User: The target is an MIT domain-containing protein from Xylariaceae, possibly just one domain of it, and the binder is a nanobody.

Target sequence: MPLSSKATLSMALAKARTAVQLDQAKYHDGARRYYDEVVVLLERVIARASKENDIKKLQTIQQSYKDRIQEIDELLAKA

Starting nanobody: QVQLVESGGGLVQPGRSLRLSCAASGYIFALFFKAWYRQAPGKQRELVASIGRRSATWYADSVKGRFTISRDNGKNTVYLQMNSLKPEDTAVYYCNVDFMDYWGQGTQVTVSS

A model of the two together, with the target as the first chain:
Amino acid sequence: MPLSSKATLSMALAKARTAVQLDQAKYHDGARRYYDEVVVLLERVIARASKENDIKKLQTIQQSYKDRIQEIDELLAKA
Amino acid sequence: QVQLVESGGGLVQPGRSLRLSCAASGYIFALFFKAWYRQAPGKQRELVASIGRRSATWYADSVKGRFTISRDNGKNTVYLQMNSLKPEDTAVYYCNVDFMDYWGQGTQVTVSS
């Protein structure tokens, strides 16, 4: 049985909290891994959502995580 | 033990201004998406304004040009500056972060003559 959207969002939130803590500690490879998991989980919820405003909100949140992944990739490439 | 505490509401006359504050505890403020919602009696909670990582903001059409969302990362605080208030802005205002599934007590804004 696939997780409900509520359960999936709860898991995504827990991973997002871990990711930002790792990011703040400058552990960028760990943070990036958790951010990617958040993006994947949000894609599942977005795919199941029916209300346009809910979809827009979730896409905006997901984009913030994608943007941070890209920033981390640029940081790691310059190291 | 994560808390969001809204404040700054009150009773004001139409045309006046209020600034709402939302203090976040712990590491919740480090999450990327902050938003203000409101709920008038008998209505569903609605998104009013949001701010993302790169200062990308969004506003409901009913508040564009009158409300401004902002944040102060040094104080772990999100603000909603509400100008030119109208009676239809009367509601309990809530802040939230990302997609958290819990809500604070909110802060009442009443706009009346």
């Amino acid at each position: 049985m696939p997780l409900s959207s509520k359960a999936t969002l709860s898991m995504a939130l827990a991973k997002a909290r871990t990711a930002v803590q790792l990011d703040q500690a400058k552990y960028h490879d760990g943070a990036r891994r958790y951010y990617d998991e958040v993006v994947v989980l949000l894609e599942r919820v977005i795919a199941r959502a029916s209300k346009e405003n809910d979809i827009k909100k979730l896409q905006t949140i997901q984009q913030s995580y994608k943007d941070r992944i890209q920033e981390i990739d640029e940081l790691l490439a310059k190291a | 033990q994560v808390q969001l505490v809204e404040s700054g509401g009150g009773l004001v006359q139409p045309g006046r201004s209020l600034r709402l504050s939302c203090a976040a505890s712990g590491y919740i403020f480090a999450l990327f998406f902050k938003a203000w919602y409101r709920q008038a009696p008998g209505k569903q909670r609605e998104l009013v304004a949001s701010i993302g990582r790169r200062s990308a903001t969004w506003y409901a059409d009913s508040v564009k040009g009158r409300f401004t969302i902002s944040r102060d990362n040094g104080k772990n605080t999100v603000y909603l500056q509400m100008n030119s208030l109208k009676p239809e802005d009367t509601a309990v205002y809530y802040c939230n972060v990302d997609f958290m599934d819990y809500w604070g007590q909110g802060t009442q804004v009443t706009v009346s003559s």

What does the site look like?

Expert: It is a helical surface with a hydrophobic patch bordered by polar and charged residues. All structures and binding outcomes here are computer predictions, not measurements. Numbering runs sequentially along each chain, without an antibody scheme.

The nanobody's CDR1 loop lies against target residues including Val20, Tyr35 and Tyr65. CDR2 offers arginines to the target's Asp67 and Glu71, and CDR3 covers the patch around target Leu9 and Leu13.

User: What happens with methionine in place of the binder's Phe32 and asparagine in place of Arg54?

Expert: Predicted binding is greatly reduced. Phe32 sits against the target's Tyr35, Ser64, Tyr65 and Arg68, while Arg54 forms salt bridges with target Asp67 and Glu71. The variant gives up both an aromatic ring and a positive charge, and has no reliable pose. Either loss could be responsible.

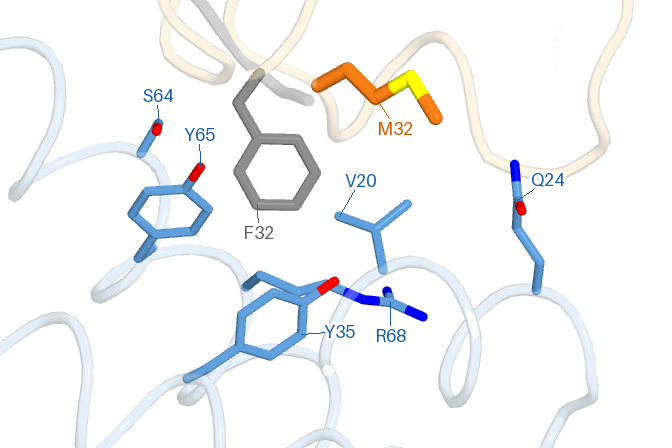
Methionine (orange) in place of binder Phe32 (gray), with target residues including Tyr35, Tyr65 and Arg68 in blue. Each close-up shows one of several predicted models, with close polar atoms joined by dashes; a bond that most other predictions lack is treated as absent in the text.

User: What about glycine in place of Leu31 and aspartate in place of Phe99?

Expert: This pair is computed to be strongly unfavorable. In the starting design, Leu31 touches the target's Ala16 and Val20, and Phe99 nestles among its Leu9, Ala12, Leu13, Leu42 and Ile61. No dependable complex emerges, plausibly because glycine removes packing surface and aspartate is costly to bury among nonpolar groups.

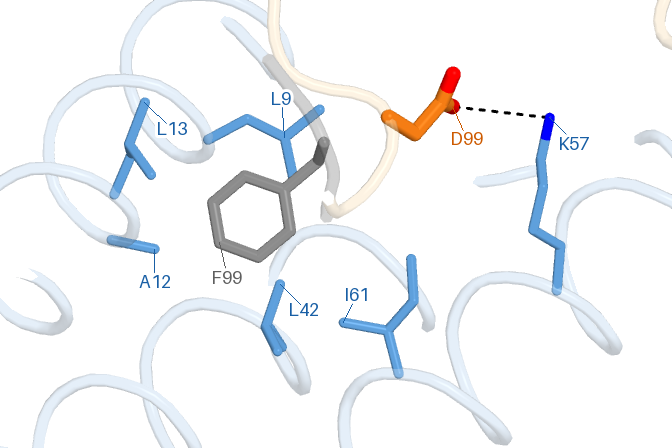
Aspartate in place of binder Phe99, with target Leu9, Leu13, Leu42 and Ile61.

User: And tyrosine in place of Phe33?

Expert: Predicted binding is improved, and this variant becomes the current lead. Both rings rest against the target's Lys57, Thr60 and Ile61. A hydroxyl may suit these partly polar surroundings, but no new hydrogen bond appears, so the contacts leave the gain unexplained.

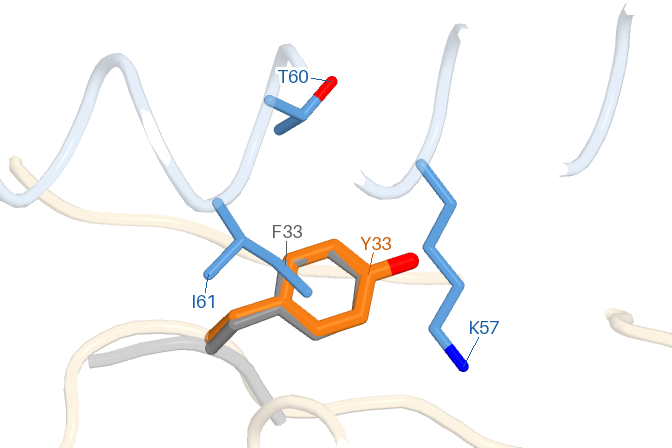
Tyrosine in place of binder Phe33, with target Lys57, Thr60 and Ile61.

User: How does glycine in place of Asp98 compare with that lead?

Expert: It is predicted to weaken binding sharply. Asp98 lies against the target's Tyr65 and hydrogen-bonds to it, whereas the glycine variant cannot be placed with confidence. Losing that interaction is a likely cause, and extra flexibility in CDR3 may contribute.

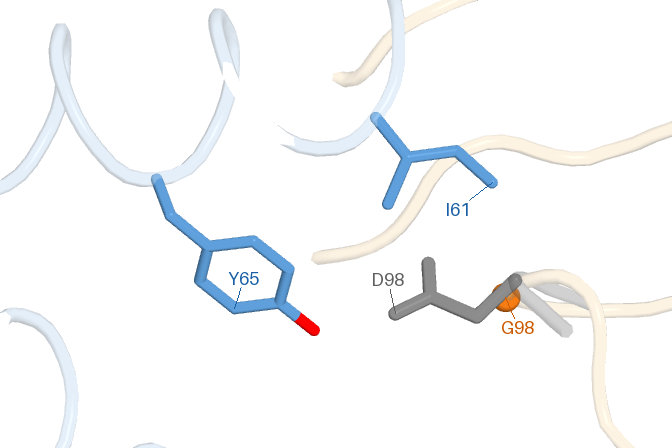
Glycine in place of binder Asp98, laid onto the earlier design's pose, with target Ile61 and Tyr65.

User: What about asparagine in place of Asp98?

Expert: That is also computed to be strongly unfavorable. Asn98 keeps the hydrogen bond to target Tyr65 and adds others to the target's Ser64 and Ile61 backbone. However, the nanobody shifts. Its Tyr27, Ile28 and Leu47 now meet target Gln24, Asp23 and Lys57, respectively, while its Ala30 and Leu31 leave the surface formed by target Ala16 and Val20. The new contacts apparently fail to compensate, suggesting that aspartate helps set the binder's orientation.

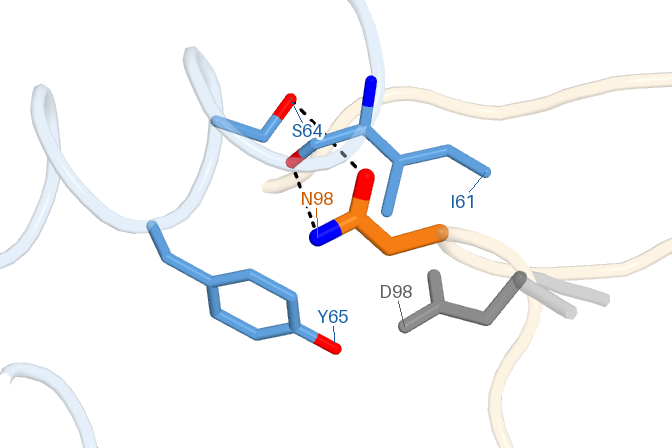
Asparagine in place of binder Asp98, with target Ile61, Ser64 and Tyr65.

User: How about phenylalanine in place of Tyr27 with tryptophan in place of Phe32?

Expert: Predicted binding is reduced. Phe27 still leans on target Arg17, and Trp32 keeps the old ring's target partners, Tyr35, Ser64, Tyr65 and Arg68. Elsewhere, binder Phe99 gains target Val38, while binder Ala30 loses target Val20. The larger ring may disturb the fit of CDR1, though its effect cannot be separated from that of the missing hydroxyl.

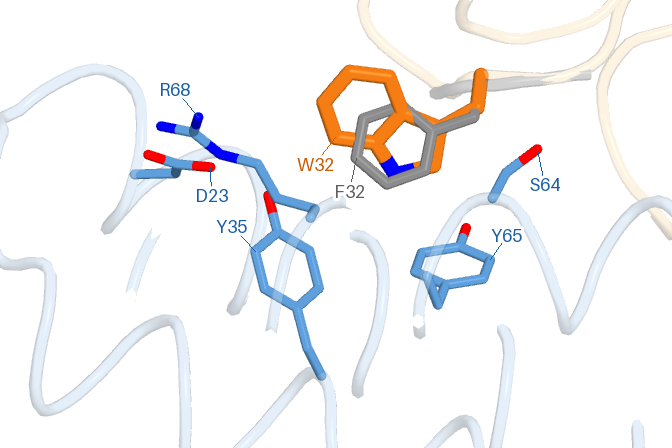
Tryptophan in place of binder Phe32, with target Tyr35, Ser64, Tyr65 and Arg68.

User: What comes of arginine in place of Gly52 and tyrosine in place of Phe99?

Expert: Together they are predicted to weaken binding. Gly52 has no consistent partner, whereas Arg52 reaches target Thr60. Tyr99 keeps phenylalanine's packing and adds hydrogen bonds to the backbone of target Ala12 and Leu13. These added contacts do not explain the decline, although stripping water from a hydroxyl or a charged group can cost more than the new interactions return.

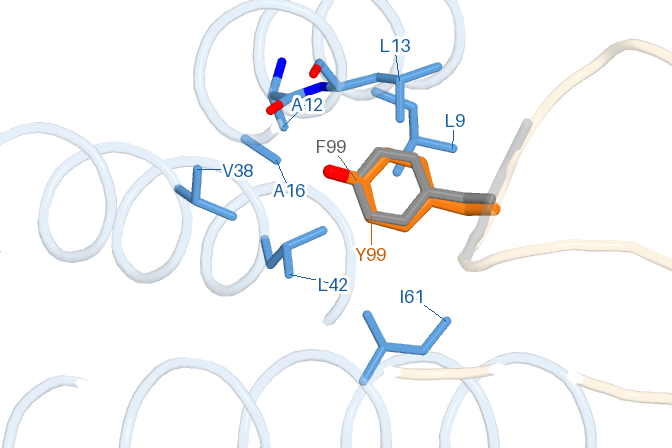
Tyrosine in place of binder Phe99, with target Leu9, Ala12, Leu13, Leu42 and Ile61.

User: And arginine in place of Tyr27 with tryptophan in place of Phe32?

Expert: Here predicted binding is greatly reduced. Trp32 again retains phenylalanine's partners, but binder Leu31 loses target Val20. Where Tyr27 rests against target Arg17, Arg27 brings a like charge close. The earlier Trp32 variant differs only in having Phe27 and suffers less, so the extra penalty traces to Arg27, probably through repulsion or loss of ring packing.

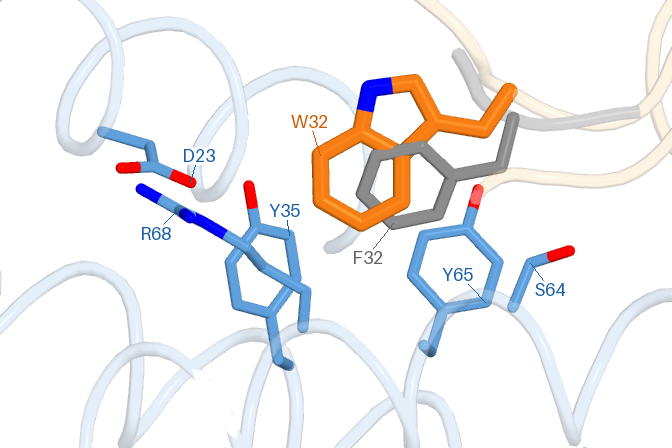
Tryptophan in place of binder Phe32, with target Asp23, Tyr35, Ser64, Tyr65 and Arg68.

User: What about phenylalanine in place of Leu31 and isoleucine in place of Phe32?

Expert: The combination is computed to be highly unfavorable. The current lead has leucine against target Ala16 and Val20 and a flat ring against target Tyr35 and Tyr65, while the variant has no trustworthy pose. Both positions remain hydrophobic, so shape seems to matter at one or both.

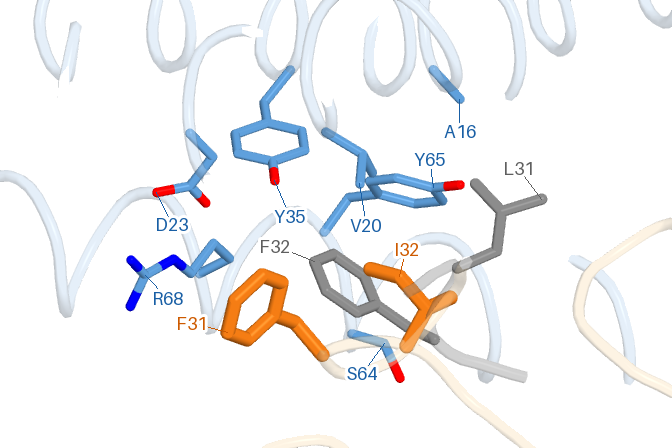
Phenylalanine in place of binder Leu31 and isoleucine in place of Phe32, with target Ala16, Val20, Tyr35 and Tyr65.

User: How does valine in place of Phe32 fare with tryptophan in place of Arg53?

Expert: This variant is predicted to weaken binding severely. Valine is probably too short to span the target's Tyr35, Tyr65 and Arg68 as Phe32 does. Tryptophan removes a positive charge near target Arg68, but also forfeits the salt bridge from Arg53 to target Glu71. The pose is too uncertain to show new contacts, and either substitution could be at fault.

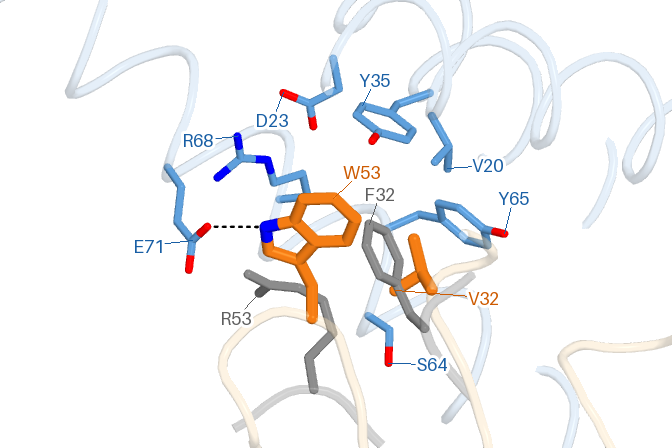
Valine in place of binder Phe32 and tryptophan in place of Arg53, with target Tyr35, Tyr65, Arg68 and Glu71.

User: And isoleucine in place of Leu31 with leucine in place of Phe32?

Expert: Predicted binding is again much reduced. No reliable pose shows whether the packing against target Ala16, Val20, Tyr35 and Tyr65 survives. Isoleucine branches nearer the backbone than leucine, and leucine lacks an aromatic face, so even these conservative substitutions may spoil a close fit.

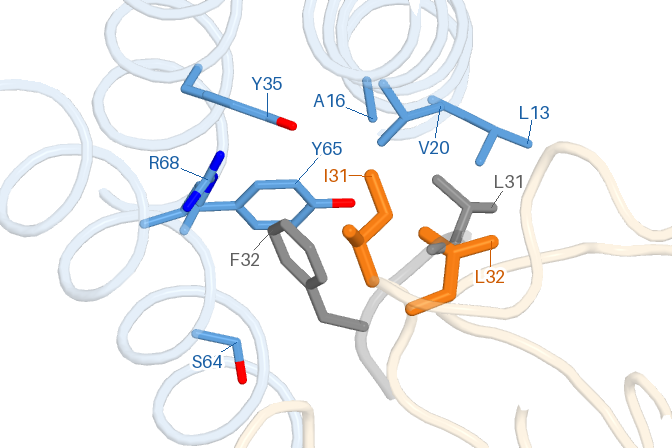
Isoleucine in place of binder Leu31 and leucine in place of Phe32, laid onto the earlier design's pose, with target Ala16, Val20, Tyr35 and Tyr65.

User: What happens with phenylalanine in place of Leu31 and serine in place of Asp98?

Expert: The pair is computed to be strongly unfavorable. The binder moves, and its residue 31 leaves target Ala16 and Val20 for Arg68. Ser98 hydrogen-bonds to target Ser64 and stays against target Tyr65, now with a backbone hydrogen bond. Binder Tyr27 picks up target Asp23, Gln24 and Lys26, but binder Ala30 loses target Val20, and binder Tyr33 and Tyr37 lose target Lys57. As with asparagine, replacing Asp98 accompanies a shifted pose, though the bulkier Phe31 could contribute here.

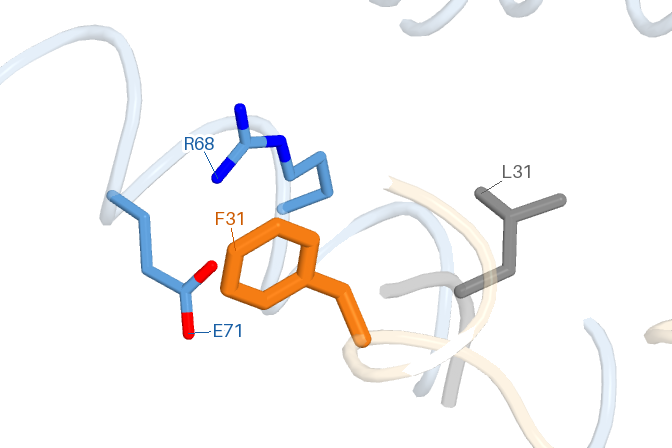
Phenylalanine in place of binder Leu31, with the old binder laid onto the new pose and target Arg68 and Glu71 drawn.

User: What about leucine in place of Ala30 and asparagine in place of Trp58?

Expert: They are predicted to strengthen binding, and both join Tyr33 in the current lead. Leu30 keeps alanine's contact with target Val20 and extends to target Gln24. Trp58 only grazes target Lys56, and Asn58 has no regular partner. Leucine's longer reach is a plausible explanation, but neither substitution is tested alone.

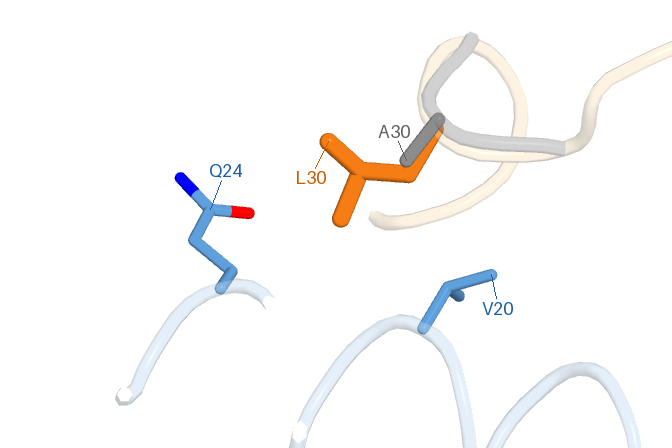
Leucine in place of binder Ala30, with target Val20 and Gln24.

User: How about lysine in place of Tyr27 and histidine in place of Phe99?

Expert: Predicted binding is sharply reduced. In the current lead, Tyr27 lies along target Arg17 and Gln21, and Phe99 occupies the patch around target Leu9, Leu13 and Leu42. The variant yields no convincing complex. Lysine may be repelled by the arginine, and histidine may be too polar for the patch.

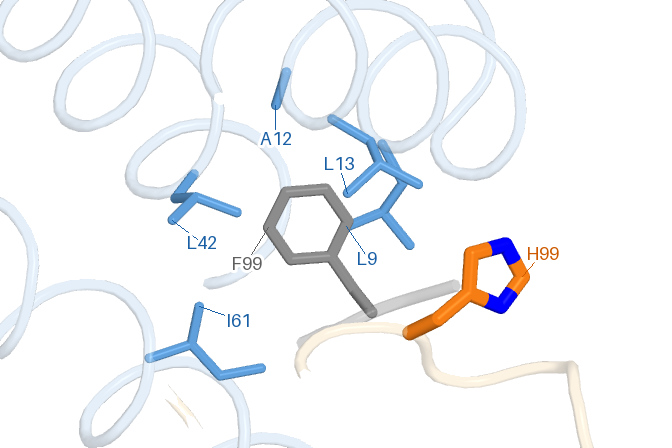
Histidine in place of binder Phe99, with target Leu9, Ala12, Leu13, Leu42 and Ile61.

User: And phenylalanine in place of Tyr33 with threonine in place of Gly52?

Expert: This variant is computed to be strongly favorable and becomes the current lead. The restored Phe33 keeps tyrosine's contacts with target Lys57, Thr60 and Ile61, while Thr52 brushes target Thr60 and Ser64, where glycine has no lasting contact. Binder Arg53 loses target Ser64, but binder Arg54 gains packing and a salt bridge with target Asp67. Threonine may steady CDR2, since it allows fewer backbone shapes than glycine, but its effect is not isolated from the return to phenylalanine.

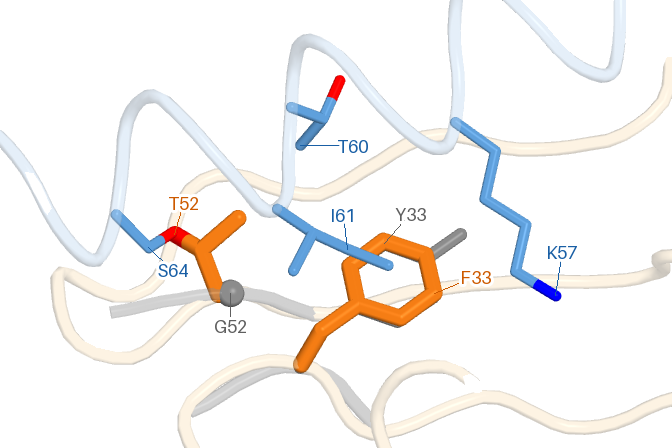
Phenylalanine in place of binder Tyr33 and threonine in place of Gly52, with target Lys57, Thr60, Ile61 and Ser64.

User: What about leucine in place of Phe32 and serine in place of Met100?

Expert: These are predicted to weaken binding greatly, so the current lead stands. Leu32 still touches target Ser64 and Tyr65 but loses phenylalanine's contacts with target Val20, Tyr35 and Arg68. Ser100 only skims target Leu13, against which methionine packs. Both substitutions shrink the hydrophobic contact, which probably accounts for the loss.

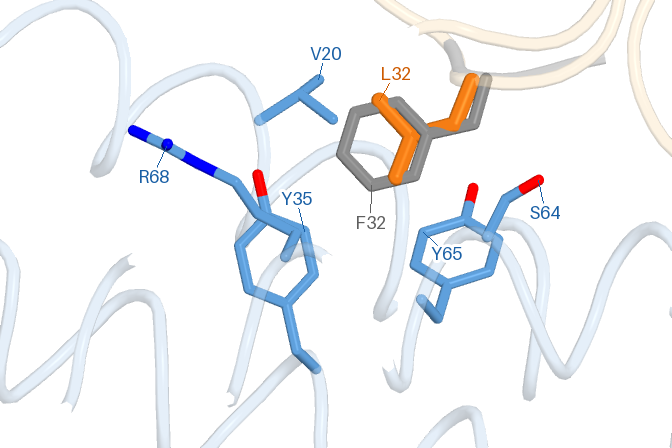
Leucine in place of binder Phe32, with target Val20, Tyr35, Ser64, Tyr65 and Arg68.

User: Which design is best overall?

Expert: It has leucine in place of Ala30, threonine in place of Gly52 and asparagine in place of Trp58, with position 33 back to phenylalanine. Predicted binding is greatly improved over the start, and the interface is modelled with confidence.

Final sequence: QVQLVESGGGLVQPGRSLRLSCAASGYIFLLFFKAWYRQAPGKQRELVASITRRSATNYADSVKGRFTISRDNGKNTVYLQMNSLKPEDTAVYYCNVDFMDYWGQGTQVTVSS

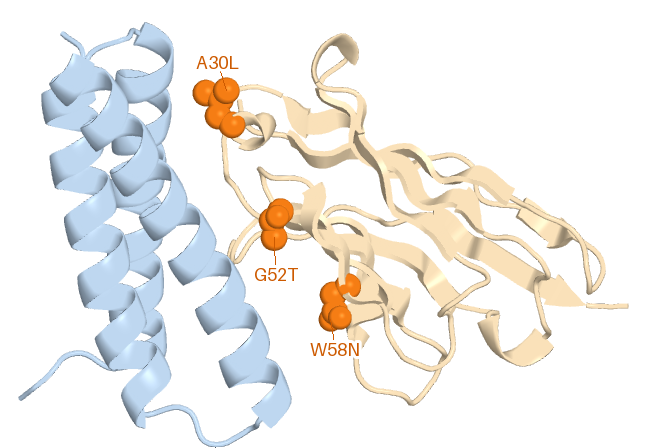
The final complex, with the target pale blue, the binder pale orange and its substituted Leu30, Thr52 and Asn58 side chains as orange spheres.

User: So what does this target want from a binder?

Expert: The predictions favor a closely fitted hydrophobic core: binder Phe99 in the target's leucine-rich patch, Phe32 against target Tyr35 and Tyr65, Leu31 on target Ala16 and Val20, and Met100 on target Leu13. That evidence comes from paired substitutions. The case for binder Asp98, hydrogen-bonded to target Tyr65, is more direct, since even asparagine alone is computed to be strongly unfavorable.

Around the core, the favored binder has aromatic rings at 27 and 33, Tyr37 hydrogen-bonded to target Lys57, and arginines at 53 and 54 facing the target's acidic Asp67 and Glu71. The retained gains come at the edges, in variants that include leucine at 30 and threonine at 52.

The predictions argue against positive charge near target Arg17, and against variants that reshape the binder's Leu31 and Phe32 or put polar groups at its position 99. Extra hydrogen bonds alone do not ensure better predicted binding, particularly when the hydrophobic packing is displaced.